The target is the restriction system Mrr-like N-terminal domain-containing protein from Limosilactobacillus.

Target sequence, possibly a single domain of the protein: MFEYENLPRDKKEDYLELAILKYLQIVQEPVERAQVLAYLSEHDIFLPHEEFEPNSNGTDLKIKPRFSFALTSLEHAGLIYHPQHGIMALTDLGNKVRTSDTHIVKELVRSGWRKYNANKDKK

Starting minibinder sequence: MTEEEKFEYFLKEAKKMAADPSVPLDFTDEELEKIVRHLMKKGARTVEIINFNAELYYGVFKNQ

All structures and outcomes below come from comparing computed predictions, and none has been measured.

The first mutant carries F61T in helix 3 of the binder, where Phe61 rests against target Phe2 and Leu7. With F61T, the predicted association with the target seems to deteriorate sharply. The mutant cannot be placed on the target with confidence, and the starting design remains the parent. A small, polar threonine is probably a poor substitute for the fit of a phenyl ring against these hydrophobic residues.

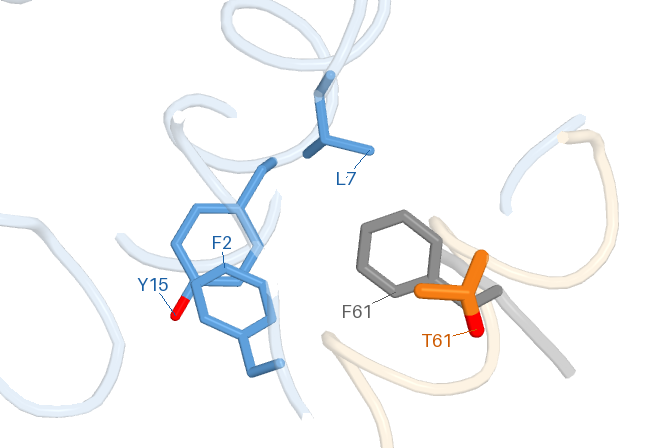
F61T is shown with target Phe2, Leu7 and Tyr15, with the old side chain in gray, the new one in orange and the target's residues in blue. Only one of the repeated predictions is pictured each time, with dashes for its possible hydrogen bonds; the text goes by what most predictions agree on, which may be fewer bonds.

L25N replaces a binder loop leucine that only grazes target Ser100. For this replacement, the computed binding verdict is unfavorable. Asn25 finds no stable partner, and although binder Pro24 now meets target Arg98, binder Ile35 loses target Met1 while binder Ala44 and Ile49 lose target Ile45. These scattered changes suggest that the leucine helps shape the binder, and it is retained.

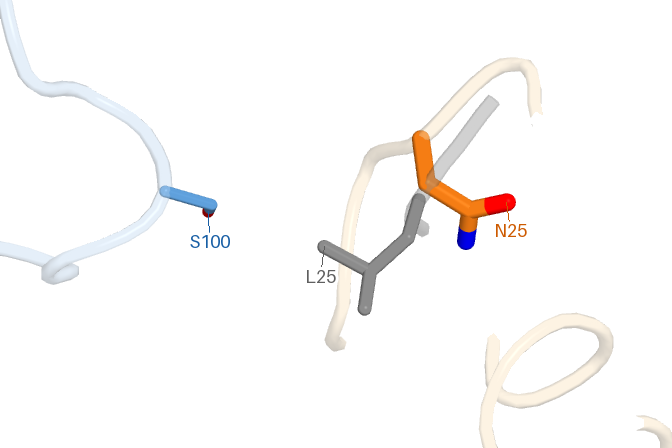
L25N is shown beside target Ser100.

In helix 2, H38Y replaces a binder histidine that lies against target Met1. Predicted binding with H38Y improves, and this mutant becomes the parent. Tyr38 keeps the Met1 contact and also reaches target Phe46. The larger ring probably covers more of the hydrophobic surface formed by these two residues.

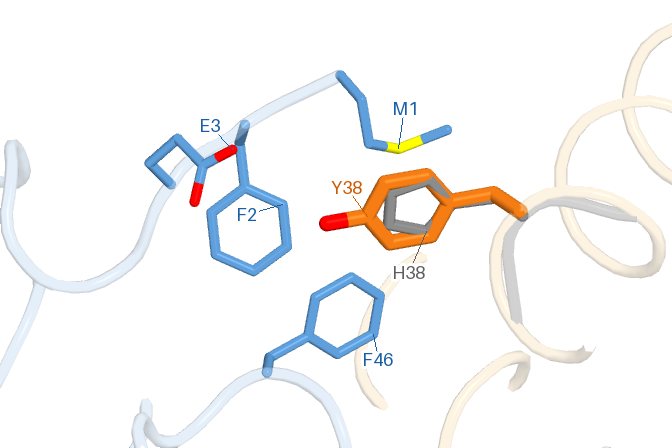
H38Y is shown with target Met1, Phe2, Glu3 and Phe46.

L25N/N53V/E55Q combines the loop replacement near target Ser100 with two in helix 3. Binder Asn53 hydrogen-bonds to the backbone of target His43 and Ile45 and sits against Asp44, Ile45 and Phe46, while binder Glu55 forms a salt bridge with target Lys22 and a hydrogen bond with Thr99. For this binder, the combination is predicted to hinder binding severely. No reliable pose emerges. Valine cannot form side-chain hydrogen bonds and glutamine lacks the charge for a salt bridge, but the loss cannot be assigned to any one replacement.

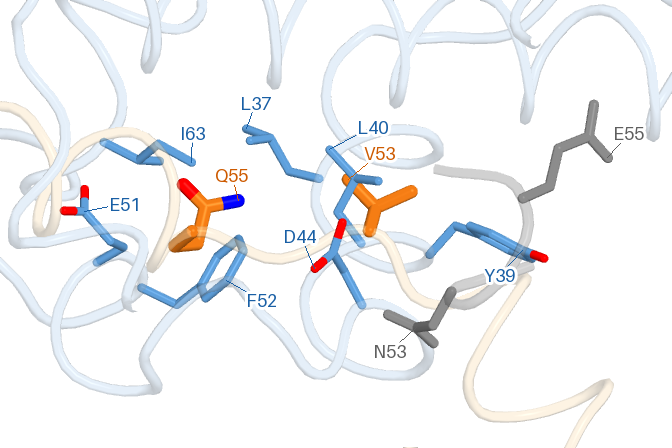
N53V and E55Q are shown with the mutant overlaid on the parent's pose, alongside target residues including Leu37, Tyr39, Leu40 and Asp44.

The next replacement is Y58H, at a helix 3 tyrosine that leans on target Ser100. Predicted affinity for the target is much worsened. His58 hardly reaches Ser100, binder Ala44 loses target Ile45, and binder Glu48 loses target Tyr39 and His43. The larger tyrosine ring may help seat helix 3, which would account for effects so far from the replacement.

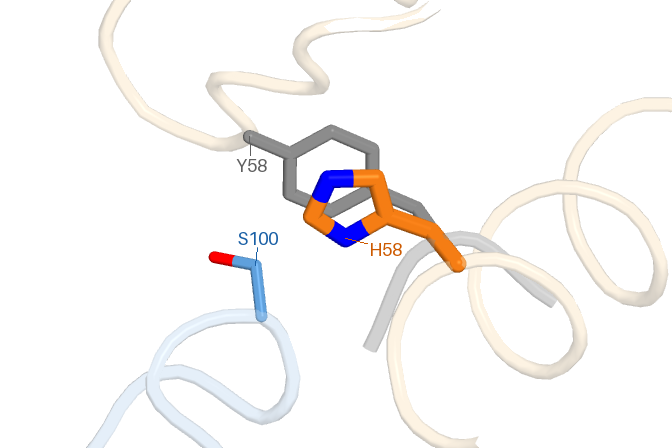
Y58H is shown beside target Ser100.

G43S/L56E/F61Y alters three binder residues: loop Gly43, which brushes target Ile45; Leu56, which lies on target Tyr15, Leu18 and Ala19; and Phe61, which meets target Phe2 and Leu7. The resulting mutant is predicted to be a far looser binder of the target than the parent. Its placement is uncertain. Putting a charged glutamate on a largely hydrophobic patch is a plausible cause, although the other two replacements may contribute.

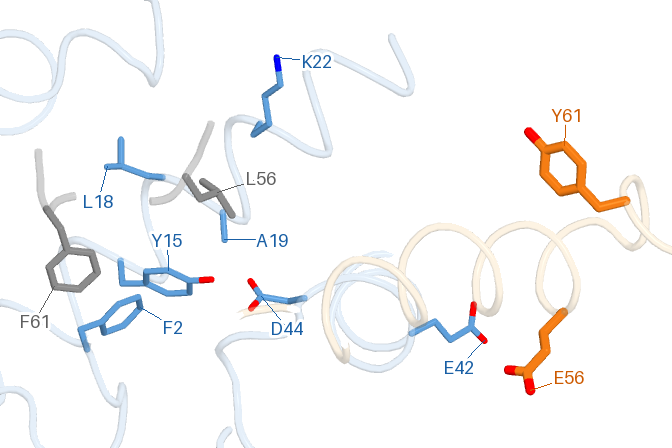
L56E and F61Y are superimposed on the parent's pose, with target residues including Phe2, Tyr15, Leu18, Ala19 and Lys22.

S22Y changes a binder loop serine that is linked to target Arg98 by a backbone hydrogen bond. With S22Y, the modelled association seems to deteriorate greatly, and no dependable complex is obtained. A backbone bond does not itself require serine, so the likelier difficulty is fitting a bulky aromatic ring into this loop.

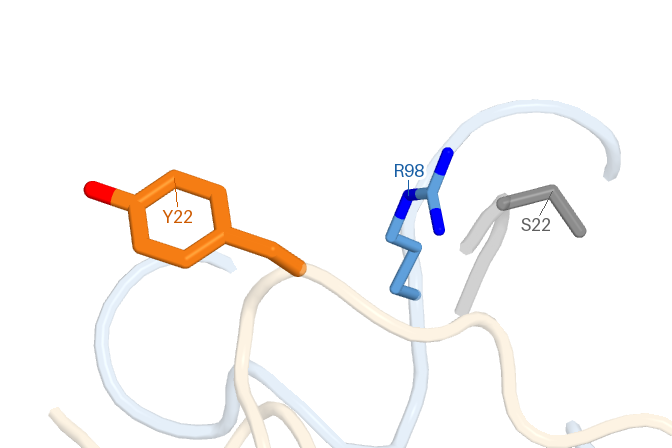
S22Y is superimposed on the parent's pose next to target Arg98.

F61W returns to the binder phenylalanine that contacts target Phe2 and Leu7. Here the computed binding verdict is strongly unfavorable, and the mutant has no well-defined position on the target. Since threonine also fares poorly, the site appears to favor the size and shape of phenylalanine, with aromatic character alone being insufficient.

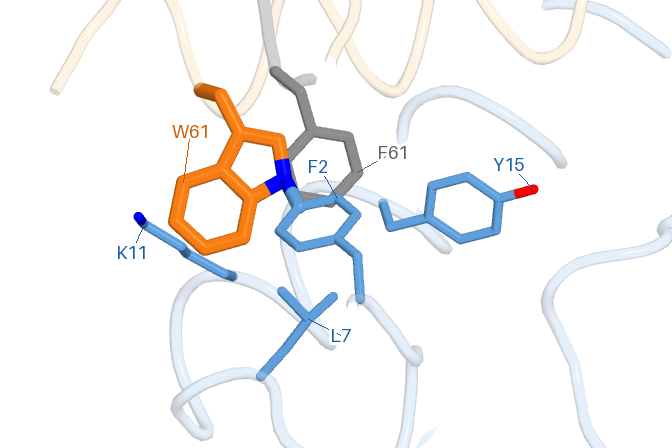
F61W is shown with target Phe2, Leu7, Lys11 and Tyr15.

N53I changes only the binder asparagine that bonds to the backbone of target His43 and Ile45. Predicted binding with N53I worsens markedly, leaving no trustworthy pose. Isoleucine has no amide to pair with the target backbone, and its branched shape may also fit poorly against this stretch of the target.

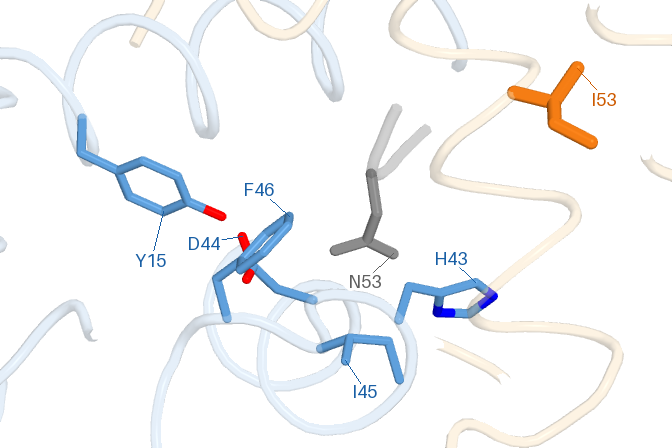
N53I is overlaid on the parent's pose with target Tyr15, His43, Asp44, Ile45 and Phe46.

Y38D/F52V/N53L replaces that asparagine together with two aromatic residues. Binder Tyr38 covers target Met1 and Phe46, and binder Phe52, in helix 3, nestles among target Lys22, Ile26, Tyr39, Leu40 and Asp44. For this binder, the set is expected to hinder binding greatly. The complex cannot be modelled with confidence. Losing two rings and an amide probably costs both buried surface and hydrogen bonds, in shares that this mutant cannot separate.

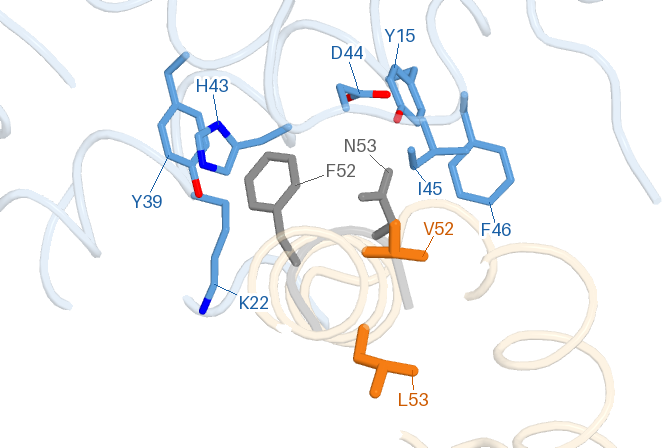
F52V and N53L are overlaid on the parent's pose with target Tyr15, Lys22, Tyr39 and His43 through Phe46.

V60F, made on the parent that still carries only H38Y, replaces a helix 3 valine that touches target Tyr15. Predicted affinity for the target is improved, and H38Y/V60F becomes the parent. Phe60 keeps Tyr15 and extends to target Phe2, Leu7, Lys11, Asp14 and Leu18, while binder Phe61 gives up Leu7. The ring appears to fill a partly hydrophobic recess that valine is too short to occupy.

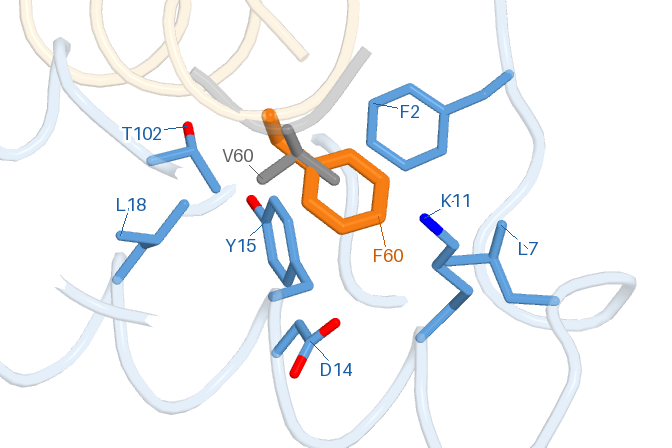
V60F is shown with target Phe2, Leu7, Lys11, Asp14, Tyr15, Leu18 and Thr102.

F60D puts aspartate in place of that ring, which spans the target surface from Phe2 and Leu7 to Tyr15 and Leu18. The resulting mutant is modelled as a looser binder than the parent. Asp60 touches only target Phe2. Binder Tyr38 gains a hydrogen bond to the Phe2 backbone, but binder Ser22 loses target Arg98, and binder Ala44 and Ile49 lose target Ile45. A short carboxylate probably leaves the recess unfilled, and it forms no salt bridge with target Lys11.

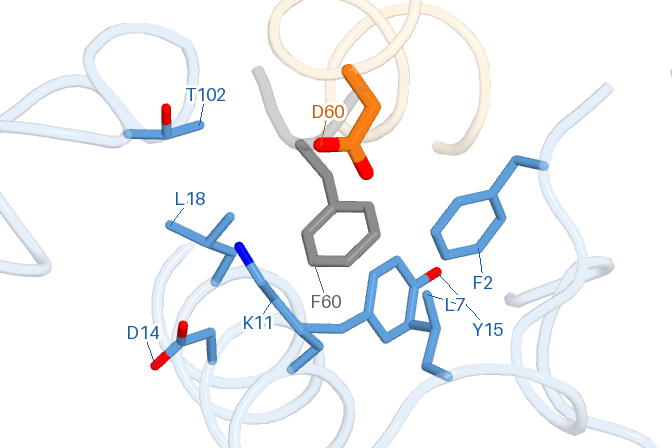
F60D is shown with target Phe2, Leu7, Lys11, Asp14, Tyr15, Leu18 and Thr102.

E48L replaces a helix 3 glutamate that hydrogen-bonds to target Tyr39 and lies against His43. With E48L, the predicted association seems to deteriorate. Leu48 preserves the His43 contact but cannot accept a hydrogen bond from the tyrosine hydroxyl, which is the likely cost.

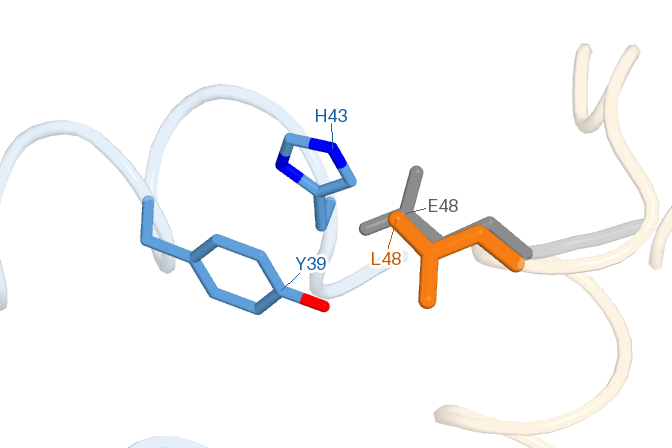
E48L is shown with target Tyr39 and His43.

S22W introduces tryptophan at the binder loop serine that has the backbone bond to target Arg98. The computed binding verdict on S22W is strongly unfavorable. Trp22 makes no lasting target contact, and binder Phe60 loses target Phe2 as binder Phe61 picks up target Tyr15. As with tyrosine, a large ring may distort the loop and shift how the binder sits.

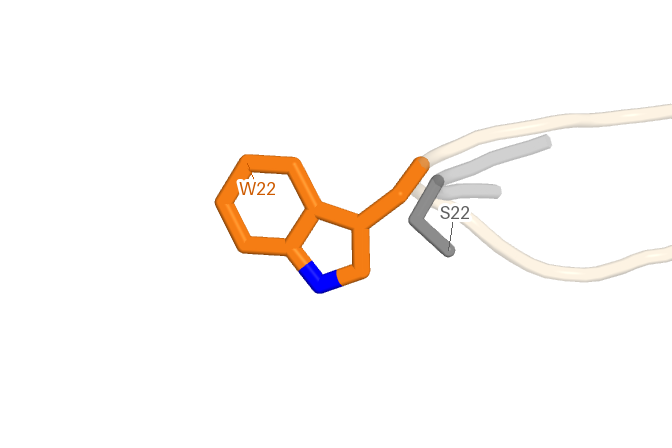
S22W is shown with no target residue close enough to be drawn.

In A44I/I49S/F52A, the original binder residues contact adjoining parts of the target. Loop Ala44 meets target Ile45, helix 3 Ile49 meets target His43 and Ile45, and Phe52 meets target Lys22, Ile26, Tyr39, Leu40, His43 and Asp44. Predicted binding with these replacements worsens greatly.

Binder Ile44 now touches target His43, Ser49 only skims target Tyr39, and Ala52 retains just target Lys22. Binder Glu55 gains target Ser100, but binder Tyr38 loses target Phe46 and binder Glu48 loses both its partners. Shrinking two hydrophobic side chains probably hollows out this region, although no replacement is isolated.

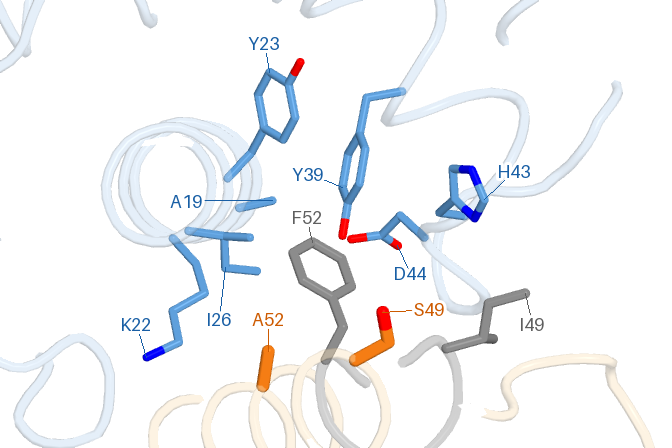
F52A and I49S are shown with target residues including Lys22, Ile26, Tyr39, His43 and Asp44.

A54V changes a helix 3 alanine that has no persistent contact with the target. For this binder, A54V is predicted to be about binding-neutral, and it is not carried forward. Val54 likewise stays off the target, although binder Phe61 gains target Tyr15. The position probably tolerates a modest increase in size because it lies outside the contact face.

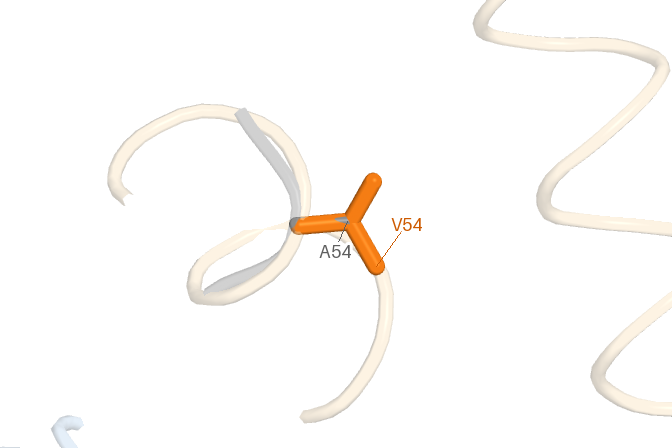
A54V is shown with no target residue near enough to appear.

S22E/I35L/N51L replaces the binder loop serine bonded to target Arg98, a helix 2 isoleucine resting on target Met1, and a helix 3 asparagine with no regular target partner. Computed affinity for the target is improved, and all three replacements pass into the parent.

Glu22 only grazes target Arg98, without the backbone bond, and binder Val23 now settles against that arginine. Leu35 keeps target Met1, Leu51 stays off the target, and binder Leu56 loses target Tyr15. These contacts do not clearly explain the gain. Attraction between glutamate and arginine, or the high helix propensity of leucine, could contribute, but no single replacement can be credited.

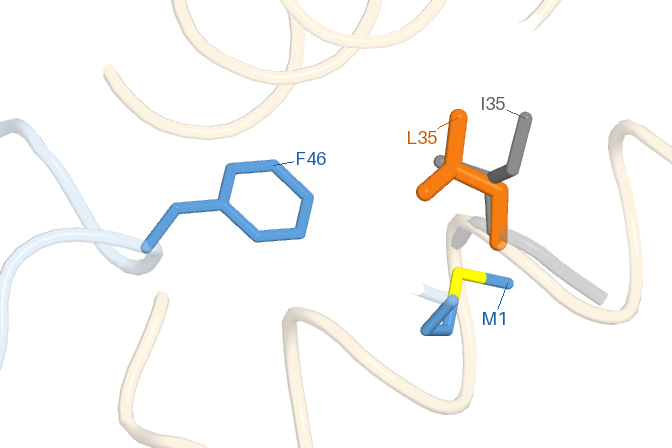
I35L is shown with target Met1 and Phe46.

L35W enlarges the newly introduced helix 2 leucine, which contacts target Met1. With L35W, the predicted association seems to deteriorate sharply. Trp35 reaches both Met1 and Phe46 of the target. Binder Tyr38 also bonds to the backbone of target Phe2, binder Lys42 forms a salt bridge with target Glu3, and binder Gln64 bonds to target Lys11. However, binder Val23 loses target Arg98 and binder Ala44 loses target Ile45. The bulky indole may push the binder into a poorer orientation for which the added contacts do not compensate.

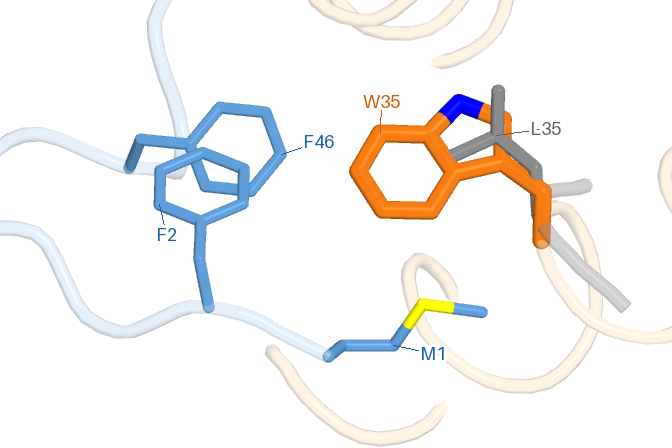
L35W is shown with target Met1, Phe2 and Phe46.

N53M places a flexible, unbranched side chain where binder Asn53 bonds to the backbone of target His43 and Ile45. The computed binding verdict is strongly unfavorable. Met53 still touches target Ile45 and Phe46 but makes neither hydrogen bond. Binder Phe52 gains target Phe46 and binder Phe61 regains target Leu7, whereas binder Tyr38 loses Phe46 and binder Leu39 loses both Ile45 and Phe46. Together with N53I, this suggests that hydrophobic contact cannot stand in for the amide's hydrogen bonds.

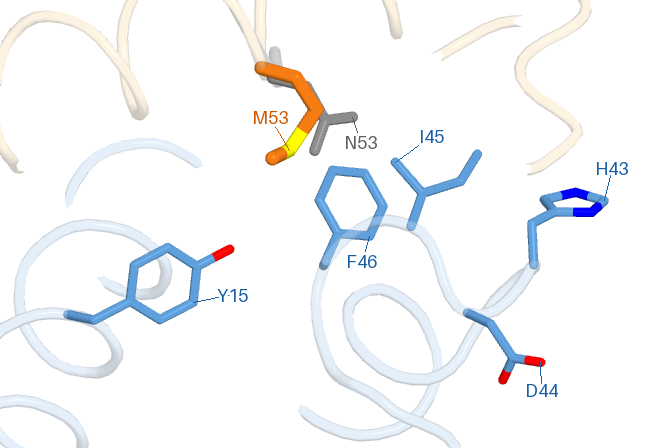
N53M is shown with target Tyr15, His43, Asp44, Ile45 and Phe46.

The best design overall is S22E/I35L/H38Y/N51L/V60F. It is predicted to bind far better than the starting design, and its interface is modelled with confidence.

Final sequence: MTEEEKFEYFLKEAKKMAADPEVPLDFTDEELEKLVRYLMKKGARTVEIILFNAELYYGFFKNQ

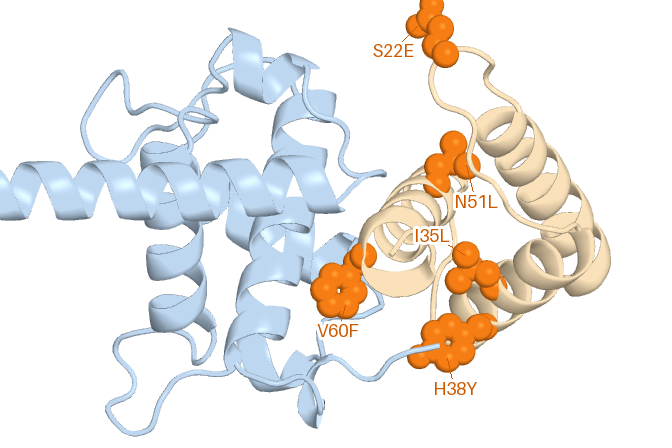
The whole final complex is shown with the target in pale blue, the binder in pale orange and the side chains that differ from the start as orange spheres.

For this target, the predictions favor a binder whose helix 3 carries most of the interface through closely fitted hydrophobic side chains. Phenylalanine is preferred at binder position 60, where it reaches target Phe2, Leu7, Tyr15 and Leu18, and at position 61 beside target Phe2. Binder Phe52 lies against target Ile26, Tyr39 and Leu40, binder Ile49 against target His43 and Ile45, and binder Leu56 against target Leu18 and Ala19, although these three are tested only in combined mutants. Helix 2 covers target Met1, Ile45 and Phe46, with tyrosine favored over histidine at binder position 38 and a medium-sized aliphatic residue at position 35.

The predictions also favor specific polar partners around this core. The clearest is binder Asn53, bonded to the backbone of target His43 and Ile45, followed by binder Glu48, bonded to target Tyr39. The salt bridge from binder Glu55 to target Lys22 persists but is not tested alone. Near target Ser100, binder Tyr58 and Leu25 are best retained despite their modest contacts.

The predictions disfavor hydrophobic replacements at binder positions 48 and 53, aspartate at 60, and either threonine or tryptophan at 61. They also disfavor large aromatic rings at loop position 22 and tryptophan at 35. Added bulk appears to help only where the target has room for it and the rest of the interface can stay seated.